The nanobody covers a patch of the target made of neighbouring strands and the loops beside them. The middle is greasy, with valine, isoleucine, leucine and phenylalanine side chains. The rim is polar and charged, with acidic residues on the loops and an arginine and a lysine nearby. A good binder has to fill the middle with apolar side chains of the right size and still satisfy the rim.

The target is an Hsp20/alpha crystallin family protein from a Bryobacteraceae bacterium, possibly one domain of it. Proteins of this family are small heat shock proteins, chaperones that help keep other proteins from aggregating.

Target sequence: MARDREHLPLIYQTLGEPATELAWRPAADIYRTPDGWLLKFELAGVEPEDVSIHVQGCTLTISGVRRDRLADGELRHYSMEISYSRFHRSIQLPSPIDGGSLDVKFHNGILLVRVKNQQEGK
Starting nanobody sequence: QVQLQESGGGLVQPGGSLRLSCAASGTRFIALLMGWYRQAPGKERELVASIDHDNKTNYAESVEGRFTISRDNVKNTLYLQMNSLKPEDTAMYYCRDRKGTSWGQGTQVTVSS

Folding the sequences together gives this model.
Amino acid sequence: MARDREHLPLIYQTLGEPATELAWRPAADIYRTPDGWLLKFELAGVEPEDVSIHVQGCTLTISGVRRDRLADGELRHYSMEISYSRFHRSIQLPSPIDGGSLDVKFHNGILLVRVKNQQEGK
Amino acid sequence: QVQLQESGGGLVQPGGSLRLSCAASGTRFIALLMGWYRQAPGKERELVASIDHDNKTNYAESVEGRFTISRDNVKNTLYLQMNSLKPEDTAMYYCRDRKGTSWGQGTQVTVSS
């Protein structure tokens, strides 16, 4: 193990979980509001330019990538627990949301998506 | 794999105006940083204007004061209002999010005297 440069990271072995399901899935809180929904996603370390939101029917999807911006040529991995990978998370709500307004805020690694059920979307 | 569709281009005289539009086909798409790019014949694509989730905008020096980028928060449609057009603005115009891996067909803007 120590002399093999191609071994898997420790996080895979520490948890006993297979590495095939390591896609990062951001944590989310979903609130009902008087006029719709507020969705909150934890995206620590994600840059705004790396985030996309898709809305279709009852489903809101966020996607993007979290990049490891620590660029130093002499670093060797020792214990790596933070996922620096693509993310894709879908939230299915109990009613259609593609007809209302969507307001987006991104601050301190928190993405807020406010859905207002105003009128039928066009 | 979102397909963005550009429209609103055309032939216009110098000093004229055009408004370009960009929308996703079949879904509502919001990227937190969107931009308009252009490519003139024989040149590389260049960023023309960008807008972020806080409506902060940036413009290429060659278009500042003449072009305005905006978005509609209900339809999530991206616009480029182009005023005081010059022959140098002749190009194929594209919209794209920062993370996009492919370009749409674009919309041609031709400014000729």

Numbering simply runs along each chain as shown, so it won't match the usual antibody schemes. Structures and outcomes alike are computed: each result is a predicted change in binding, not a measured one.

In the starting model, CDR1 does most of the work. The backbones of Arg28, Ile30 and Leu32 hydrogen-bond to the backbones of the target's Val55, Ile53 and Val51, so this loop runs alongside a target strand. Leu32 sits in the greasy centre, against Pro48, Val51, Val104, Phe106 and Leu111. In CDR2, His53 rests on Pro48 and Phe106. In CDR3, Lys99 lies against Asp50 but also close to Arg67, which has the same charge. Each mutant below is compared with its parent, the best design at that point.

### Mutant 1: Phe29Asn

Phe29 is in CDR1, where its ring lies against the target's Ser52 and His54. This substitution swaps the ring for a small polar amide. The mutant underperforms the parent in silico, so Phe29 stays. The model doesn't settle on a reliable placement for Asn29, so its contacts can't be read. A likely reason is the loss of the large aromatic surface.

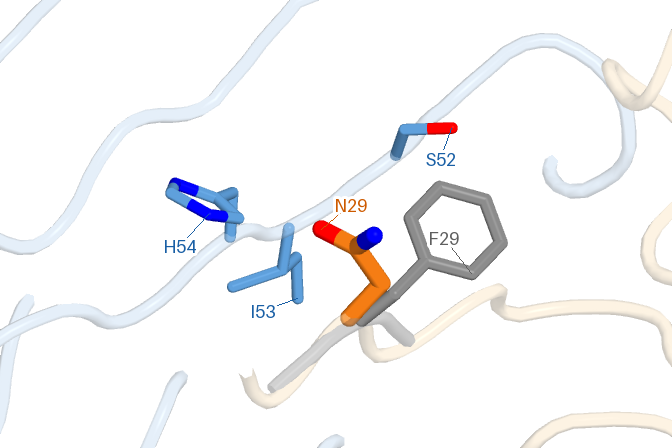
Close-up of Phe29Asn with the target's Ser52, Ile53 and His54; the old side chain is gray, the new one orange and the target's residues blue. Here and below, any dashes link polar atoms that lie close in one sampled model; some don't hold up in repeat predictions, and the text doesn't count them.

### Mutant 2: Leu32Pro

Leu32 is the CDR1 residue in the greasy centre, touching Pro48, Val51, Val104, Phe106 and Leu111 while its backbone pairs with that of Val51. Here it becomes proline. Predicted binding is weaker, and the parent is kept. No trustworthy position emerges for Pro32. Proline is apolar too, but it is smaller than leucine and probably fills this site less well.

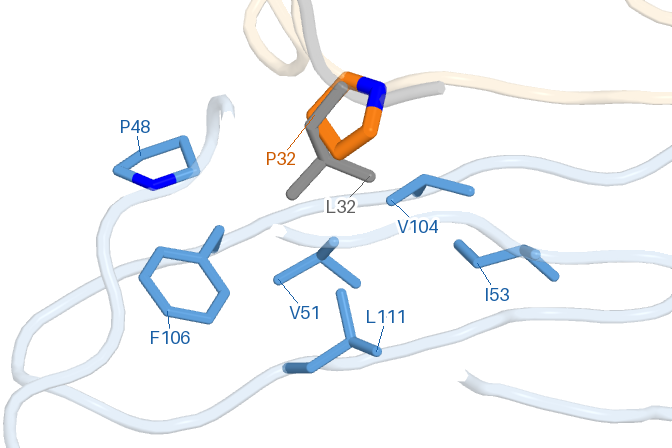
Close-up of Leu32Pro with the target's Pro48, Val51, Ile53, Val104, Phe106 and Leu111.

### Mutant 3: Thr27Asn, Arg28Lys and Phe29Tyr

Three neighbours in CDR1 change together. Thr27 uses its side chain to hydrogen-bond to the backbone of Val55. Arg28 reaches the backbone of Asp98 and Gly100 with its side chain and lies against Asp98 and Leu102. Phe29 covers Ser52 and His54. The triple mutant comes out behind in the prediction, so none of the substitutions is carried forward. The new side chains have no dependable modelled placement, and with three changes at once the loss can't be pinned on any one of them.

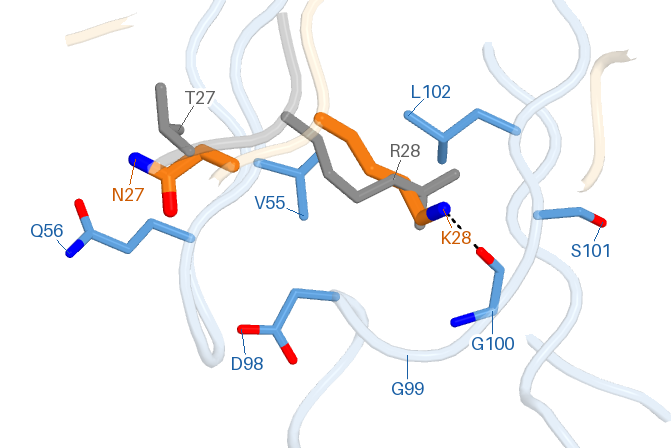
Close-up of Arg28Lys and Thr27Asn with the target's Val55, Gln56, Asp98, Gly99, Gly100, Ser101 and Leu102.

### Mutant 4: Arg28Asn

Now Arg28 changes alone, to asparagine. The parent's arginine combines side-chain hydrogen bonds to the backbone of Asp98 and Gly100 with packing against Asp98 and Leu102. The modelled interaction gets weaker, and Arg28 remains. Where Asn28 ends up is unclear. Asparagine is short and polar, so it probably offers Leu102 little to pack against.

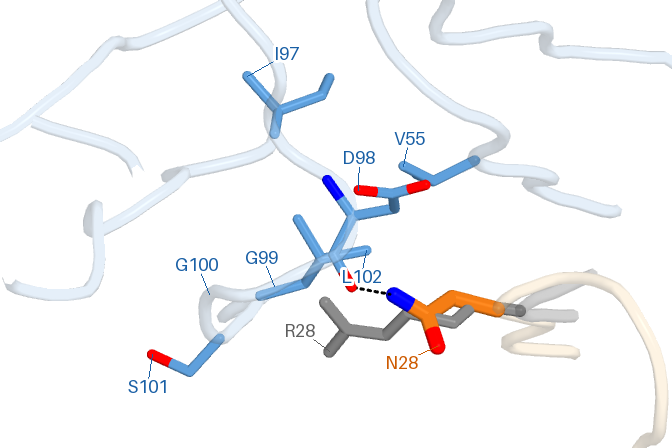
Close-up of Arg28Asn with the target's Val55, Ile97, Asp98, Gly99, Gly100, Ser101 and Leu102.

### Mutant 5: Thr27Leu

Thr27, at the start of CDR1, hydrogen-bonds through its side chain to the backbone of Val55. Leucine is larger and entirely apolar. The prediction puts this mutant behind its parent, and threonine is retained. The model is unsure about Leu27, but one thing is certain: a leucine side chain can't make a hydrogen bond. That is the likely cost.

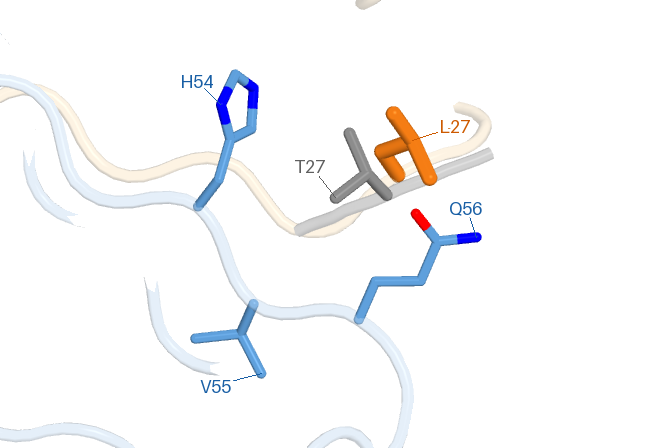
Close-up of Thr27Leu with the target's His54, Val55 and Gln56.

### Mutant 6: Phe29Met

Back to Phe29, which still lies on Ser52 and His54. Methionine keeps the apolar character and a fair amount of bulk, but not the ring. There is a predicted loss, so the parent doesn't change. Met29 has no well-defined pose. Set beside the asparagine mutant, this suggests that being apolar isn't enough here and that the aromatic ring itself may matter.

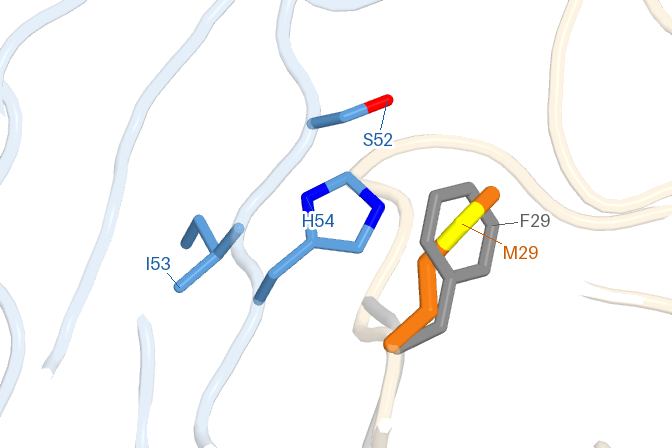
Close-up of Phe29Met with the target's Ser52, Ile53 and His54.

### Mutant 7: Leu33Ile

Leu33 closes CDR1 and touches Glu49 on a target loop. Isoleucine has the same size and polarity but branches closer to the backbone. This mutant outperforms the parent in silico and becomes the new parent. Ile33 keeps Glu49 and adds Pro48, while Ile30 loses its contact with Val104. With one contact gained and one lost, the contacts don't really explain the improvement.

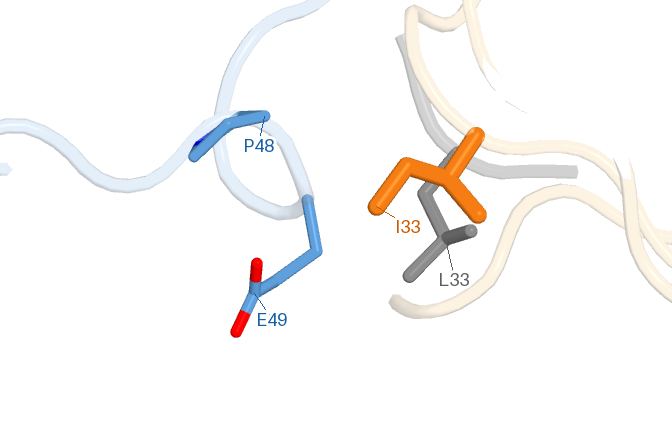
Close-up of Leu33Ile with the target's Pro48 and Glu49.

### Mutant 8: Ile30Tyr

Ile30, in the middle of CDR1, pairs backbone to backbone with Ile53 and sets its side chain against Leu102. Tyrosine puts a much larger, partly polar side chain there. Predicted binding is far weaker, and Ile30 is kept. The model gives no reliable pose for Tyr30. The simplest inference is size: this spot probably has no room for a big ring.

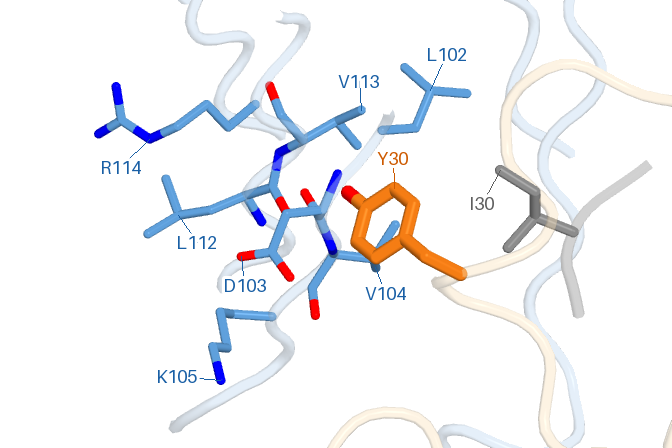
Close-up of Ile30Tyr, with the mutant laid onto the earlier design's pose, and the target's Leu102, Asp103, Val104, Lys105, Leu112, Val113 and Arg114.

### Mutant 9: Arg28Ile

In the current parent, Arg28 packs against Val55 and Leu102, and its side chain hydrogen-bonds to the backbone of Gly100. Isoleucine gives up both the charge and that hydrogen bond. The mutant comes out ahead in the prediction, so Ile28 is carried forward. Its backbone still pairs with Val55, and its side chain covers Val55, Asp98 and Leu102. Nearby, Thr27 trades its hydrogen bond to the Val55 backbone for one to His54 and now touches His54 and Gln56, while Phe29 lets go of His54 and His53 of Lys105. An apolar side chain probably suits Val55 and Leu102 better than a charged one, which also fits the poor showing of asparagine.

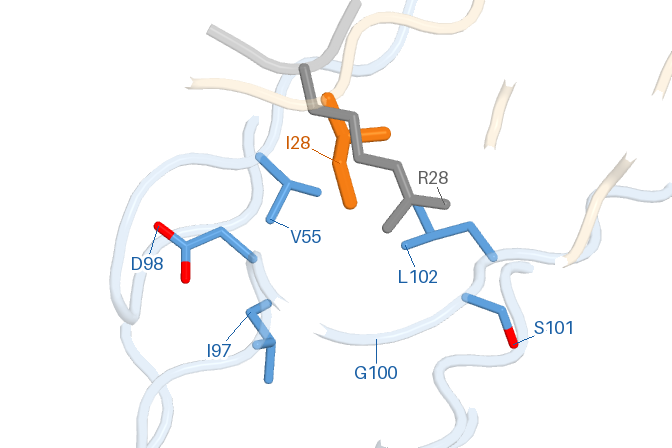
Close-up of Arg28Ile with the target's Val55, Ile97, Asp98, Gly100, Ser101 and Leu102.

### Mutant 10: Asp54Tyr

Asp54 is in CDR2, beside His53, and has no steady contact with the target. Tyrosine is larger, aromatic and uncharged. The mutant underperforms in silico, and Asp54 stays. Yet Tyr54 does find a partner, hydrogen-bonding through its side chain to the backbone of Phe106. Thr27 also regains the Val55 backbone and His53 regains Lys105. On the other side, Thr27 leaves Gln56, and Lys99 loses a salt bridge with Glu49. That lost charge pair may contribute, but the contacts point both ways and don't settle the matter.

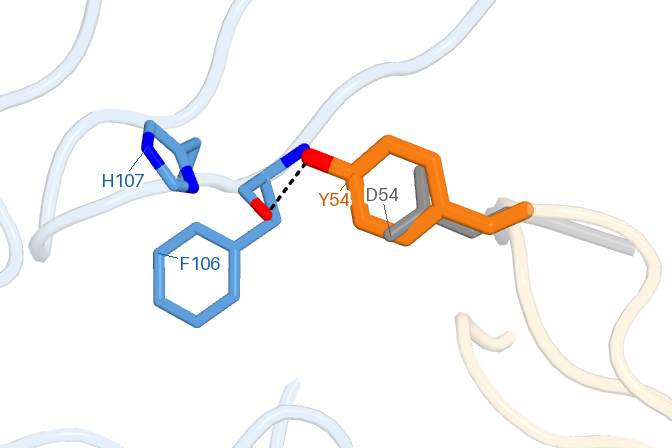
Close-up of Asp54Tyr with the target's Phe106 and His107.

### Mutant 11: Leu32Arg

This substitution puts a long, positively charged side chain at the centre of the patch, where the parent's Leu32 touches Pro48, Val51, Val104, Phe106 and Leu111. The modelled interaction gets much weaker, and leucine remains. Arg32 can't be placed with any confidence. Burying a charge among apolar side chains is normally costly, and that is the likely problem.

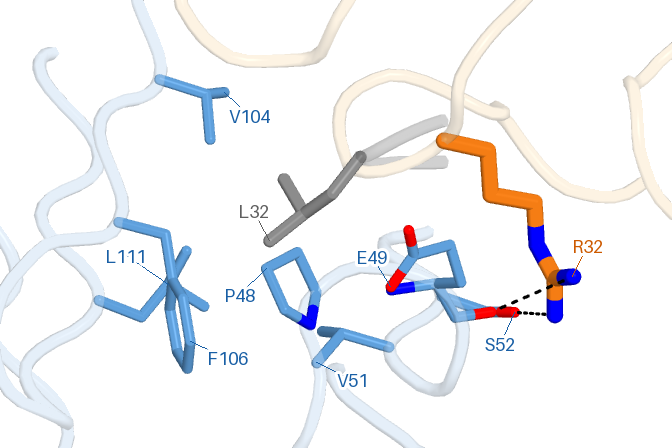
Close-up of Leu32Arg with the target's Pro48, Glu49, Val51, Ser52, Val104, Phe106 and Leu111.

### Mutant 12: Thr27Gly and Leu32Arg

The same arginine returns, this time with glycine replacing Thr27, which in the parent hydrogen-bonds to His54 and touches His54 and Gln56. A large predicted loss follows, and the parent stands. Neither new residue has a credible pose. Leu32Arg alone already does badly, so it probably accounts for much of this; what glycine adds or subtracts can't be told.

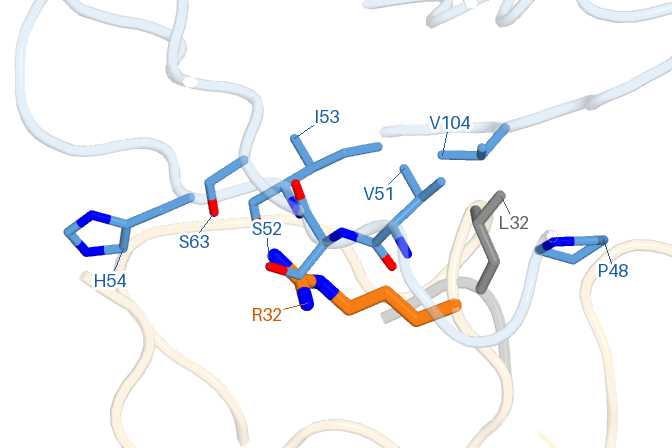
Close-up of Leu32Arg, with the mutant laid onto the earlier design's pose, and the target's Pro48, Val51, Ser52, Ile53, His54, Ser63 and Val104.

### Mutant 13: Ile33Ser

Ile33 touches Pro48 and Glu49. Serine is smaller and polar. The prediction barely separates mutant from parent, so the parent is left as it is. Ser33 keeps Glu49 and drops Pro48. The contact with Pro48 therefore seems to carry little weight, and this position looks fairly tolerant.

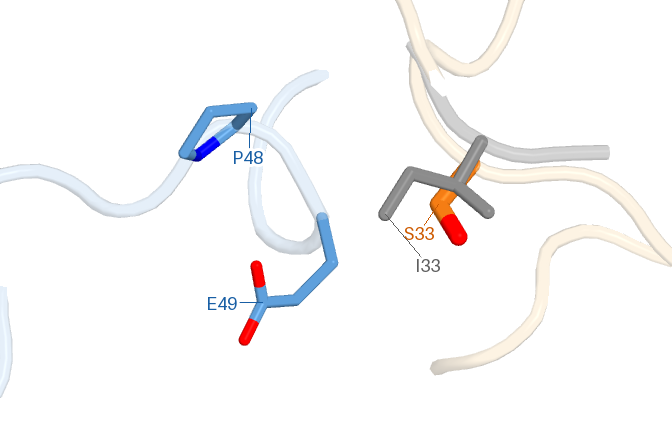
Close-up of Ile33Ser with the target's Pro48 and Glu49.

### Mutant 14: Phe29Tyr

Phe29 now touches only Ser52. Tyrosine keeps the ring and adds a hydroxyl. Predicted binding is stronger, and Tyr29 enters the parent. The listed contact is unchanged, still Ser52, so nothing there explains the gain. What can be said is that the aromatic ring is preserved, unlike in the asparagine and methionine mutants.

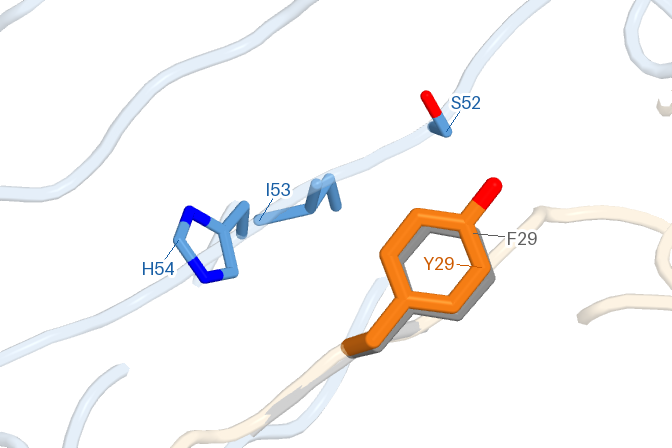
Close-up of Phe29Tyr with the target's Ser52, Ile53 and His54.

### Mutant 15: Ile30Val, Ile33Val and Asp97Gln

Two isoleucines in CDR1 are each trimmed to valine, and an acidic CDR3 residue becomes a neutral amide. In the parent, Ile30 touches Leu102 and Val104, Ile33 touches Pro48 and Glu49, and Asp97 has no steady partner. The combination comes out ahead in the prediction, and all three substitutions are kept. Val30 retains its backbone pairing with Ile53 and its contact with Leu102 but leaves Val104; Val33 touches what Ile33 did. The clearest addition is Gln97, whose side chain hydrogen-bonds to the backbone of Glu49 and Val51. It may well help, but no mutant tests it alone, so the credit stays shared.

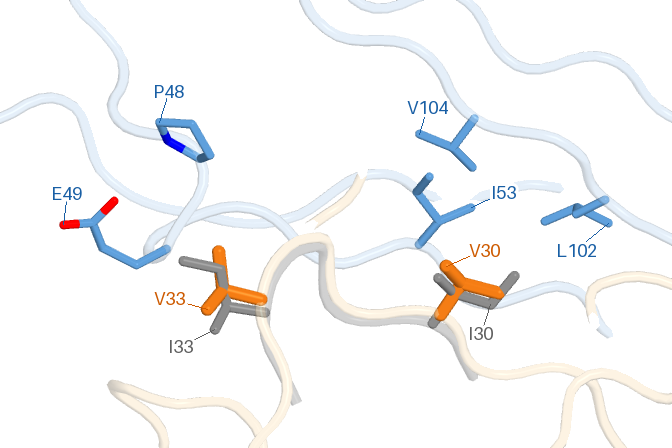
Close-up of Ile30Val and Ile33Val with the target's Pro48, Glu49, Ile53, Leu102 and Val104.

### Mutant 16: Tyr29Phe and Lys99Asn

Tyr29, on Ser52, goes back to phenylalanine, and Lys99 in CDR3 becomes asparagine. The lysine touches Glu49 but sits near Arg67, a like charge. This pair gives a predicted gain, and both substitutions are carried forward. Phe29 still touches Ser52. Asn99 touches Glu49 and Asp50 and hydrogen-bonds to Asp50, while the framework's Asn76 loses a hydrogen bond to the backbone of Gly100. Relief from the repulsion with Arg67 is a plausible factor, but the two changes aren't separated.

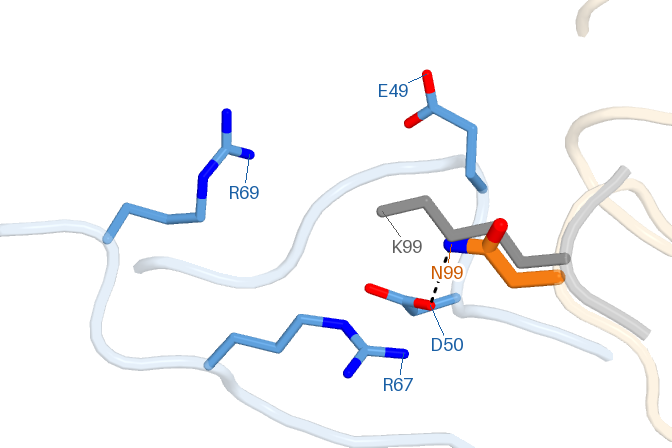
Close-up of Lys99Asn with the target's Glu49, Asp50, Arg67 and Arg69.

### Mutant 17: Leu32Phe

Leu32 is tested again, with a larger aromatic side chain that stays apolar. The mutant falls far behind the parent in the prediction, and leucine is kept. Phe32 holds on to all of leucine's side-chain neighbours and even adds Lys105, but the backbone hydrogen bond with Val51 is gone. Around it, Val33 loses Pro48, His53 loses Phe106 and Arg98 loses Glu49. Phenylalanine is probably too big for the site and disturbs what surrounds it.

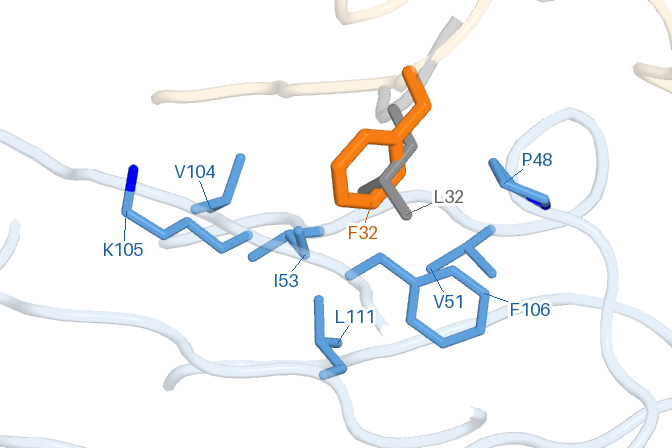
Close-up of Leu32Phe with the target's Pro48, Val51, Ile53, Val104, Lys105, Phe106 and Leu111.

### Mutant 18: Thr27Ile and Phe29Val

Thr27 hydrogen-bonds to His54 and touches Gln56 as well; Phe29 lies on Ser52. Both become branched apolar residues. Predicted binding is much weaker, so neither is adopted. Ile27 still touches His54 and Gln56 but can't hydrogen-bond, and Val29 only grazes Ile53 and His54. His53 also leaves Pro48, and Asn99 no longer packs against Asp50. Losing a hydroxyl and a ring together probably hurts, in proportions that can't be told.

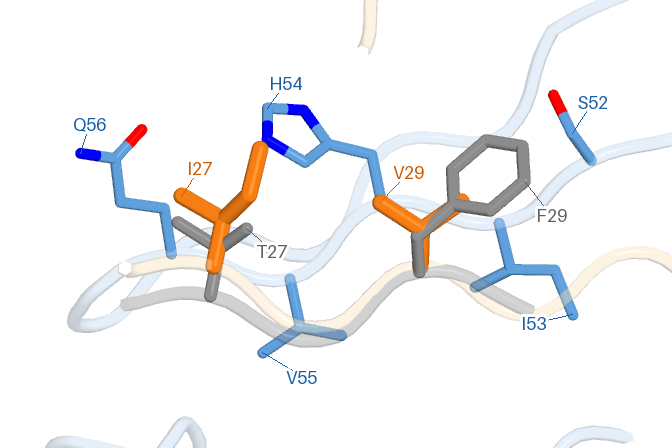
Close-up of Thr27Ile and Phe29Val with the target's Ser52, Ile53, His54, Val55 and Gln56.

### Mutant 19: Phe29Pro

Phe29, still resting on Ser52, is replaced by proline, which is smaller and not aromatic. The mutant underperforms by a wide margin in silico, and the parent remains. Pro29 has no dependable pose. Loss of the ring is again the likely reason, as with asparagine and methionine.

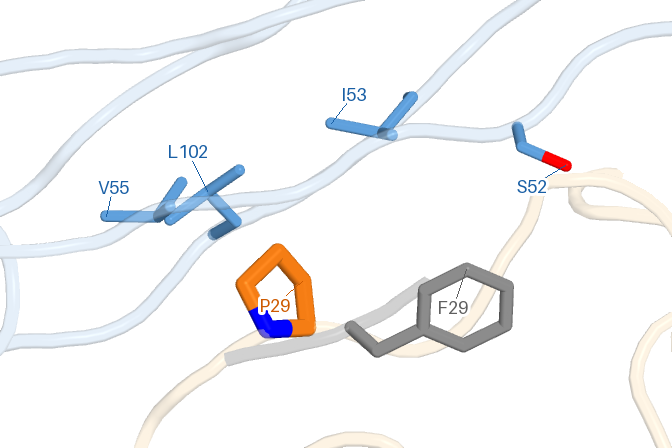
Close-up of Phe29Pro with the target's Ser52, Ile53, Val55 and Leu102.

### Where the design ends up

The best design overall is the parent that comes out of the Tyr29Phe and Lys99Asn mutant. Relative to the starting nanobody it carries Arg28Ile, Ile30Val, Leu33Val, Asp97Gln and Lys99Asn, with Phe29 back to its original identity. Its predicted binding is far stronger than the start's, and its modelled interface is confident.

Final nanobody sequence: QVQLQESGGGLVQPGGSLRLSCAASGTIFVALVMGWYRQAPGKERELVASIDHDNKTNYAESVEGRFTISRDNVKNTLYLQMNSLKPEDTAMYYCRQRNGTSWGQGTQVTVSS

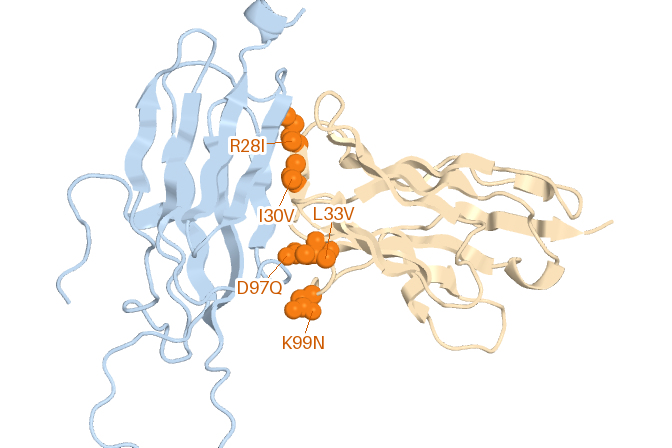
The whole final complex, with the target pale blue, the binder pale orange and the side chains that differ from the start shown as orange spheres.

### What this target wants from a binder

The predictions favor a CDR1 that pairs along the target's Val51, Ile53 and Val55 and fills the greasy surface beside them. Position 32 is the most demanding: keep leucine, since proline, arginine and phenylalanine all lose, the last two heavily. Position 28 favors an apolar, branched side chain against Val55 and Leu102; isoleucine beats arginine, and asparagine loses to it.

Position 29 wants an aromatic ring. Asparagine, methionine and proline all do worse, and valine fails alongside a change at 27. The choice between phenylalanine and tyrosine is open: tyrosine wins alone in one parent, yet phenylalanine returns in a winning pair. At position 27, threonine is the safe choice, being small and able to hydrogen-bond; leucine alone loses, while asparagine, glycine and isoleucine are tested only in losing combinations.

Position 30 should stay modest in size. Tyrosine is far worse, and valine is acceptable at least within its winning trio. Position 33 is forgiving: isoleucine improves on leucine, serine matches isoleucine, and valine sits in that same trio.

At the acidic rim around Glu49 and Asp50, neutral side chains that can hydrogen-bond look promising, namely glutamine at 97 and asparagine at 99, though each arrives with other changes. A positive charge at 99 is doubtful because Arg67 is close, even though lysine can also pair with Glu49. In CDR2, leave Asp54 alone: tyrosine loses there despite gaining a hydrogen bond, a reminder that one new contact doesn't guarantee stronger predicted binding.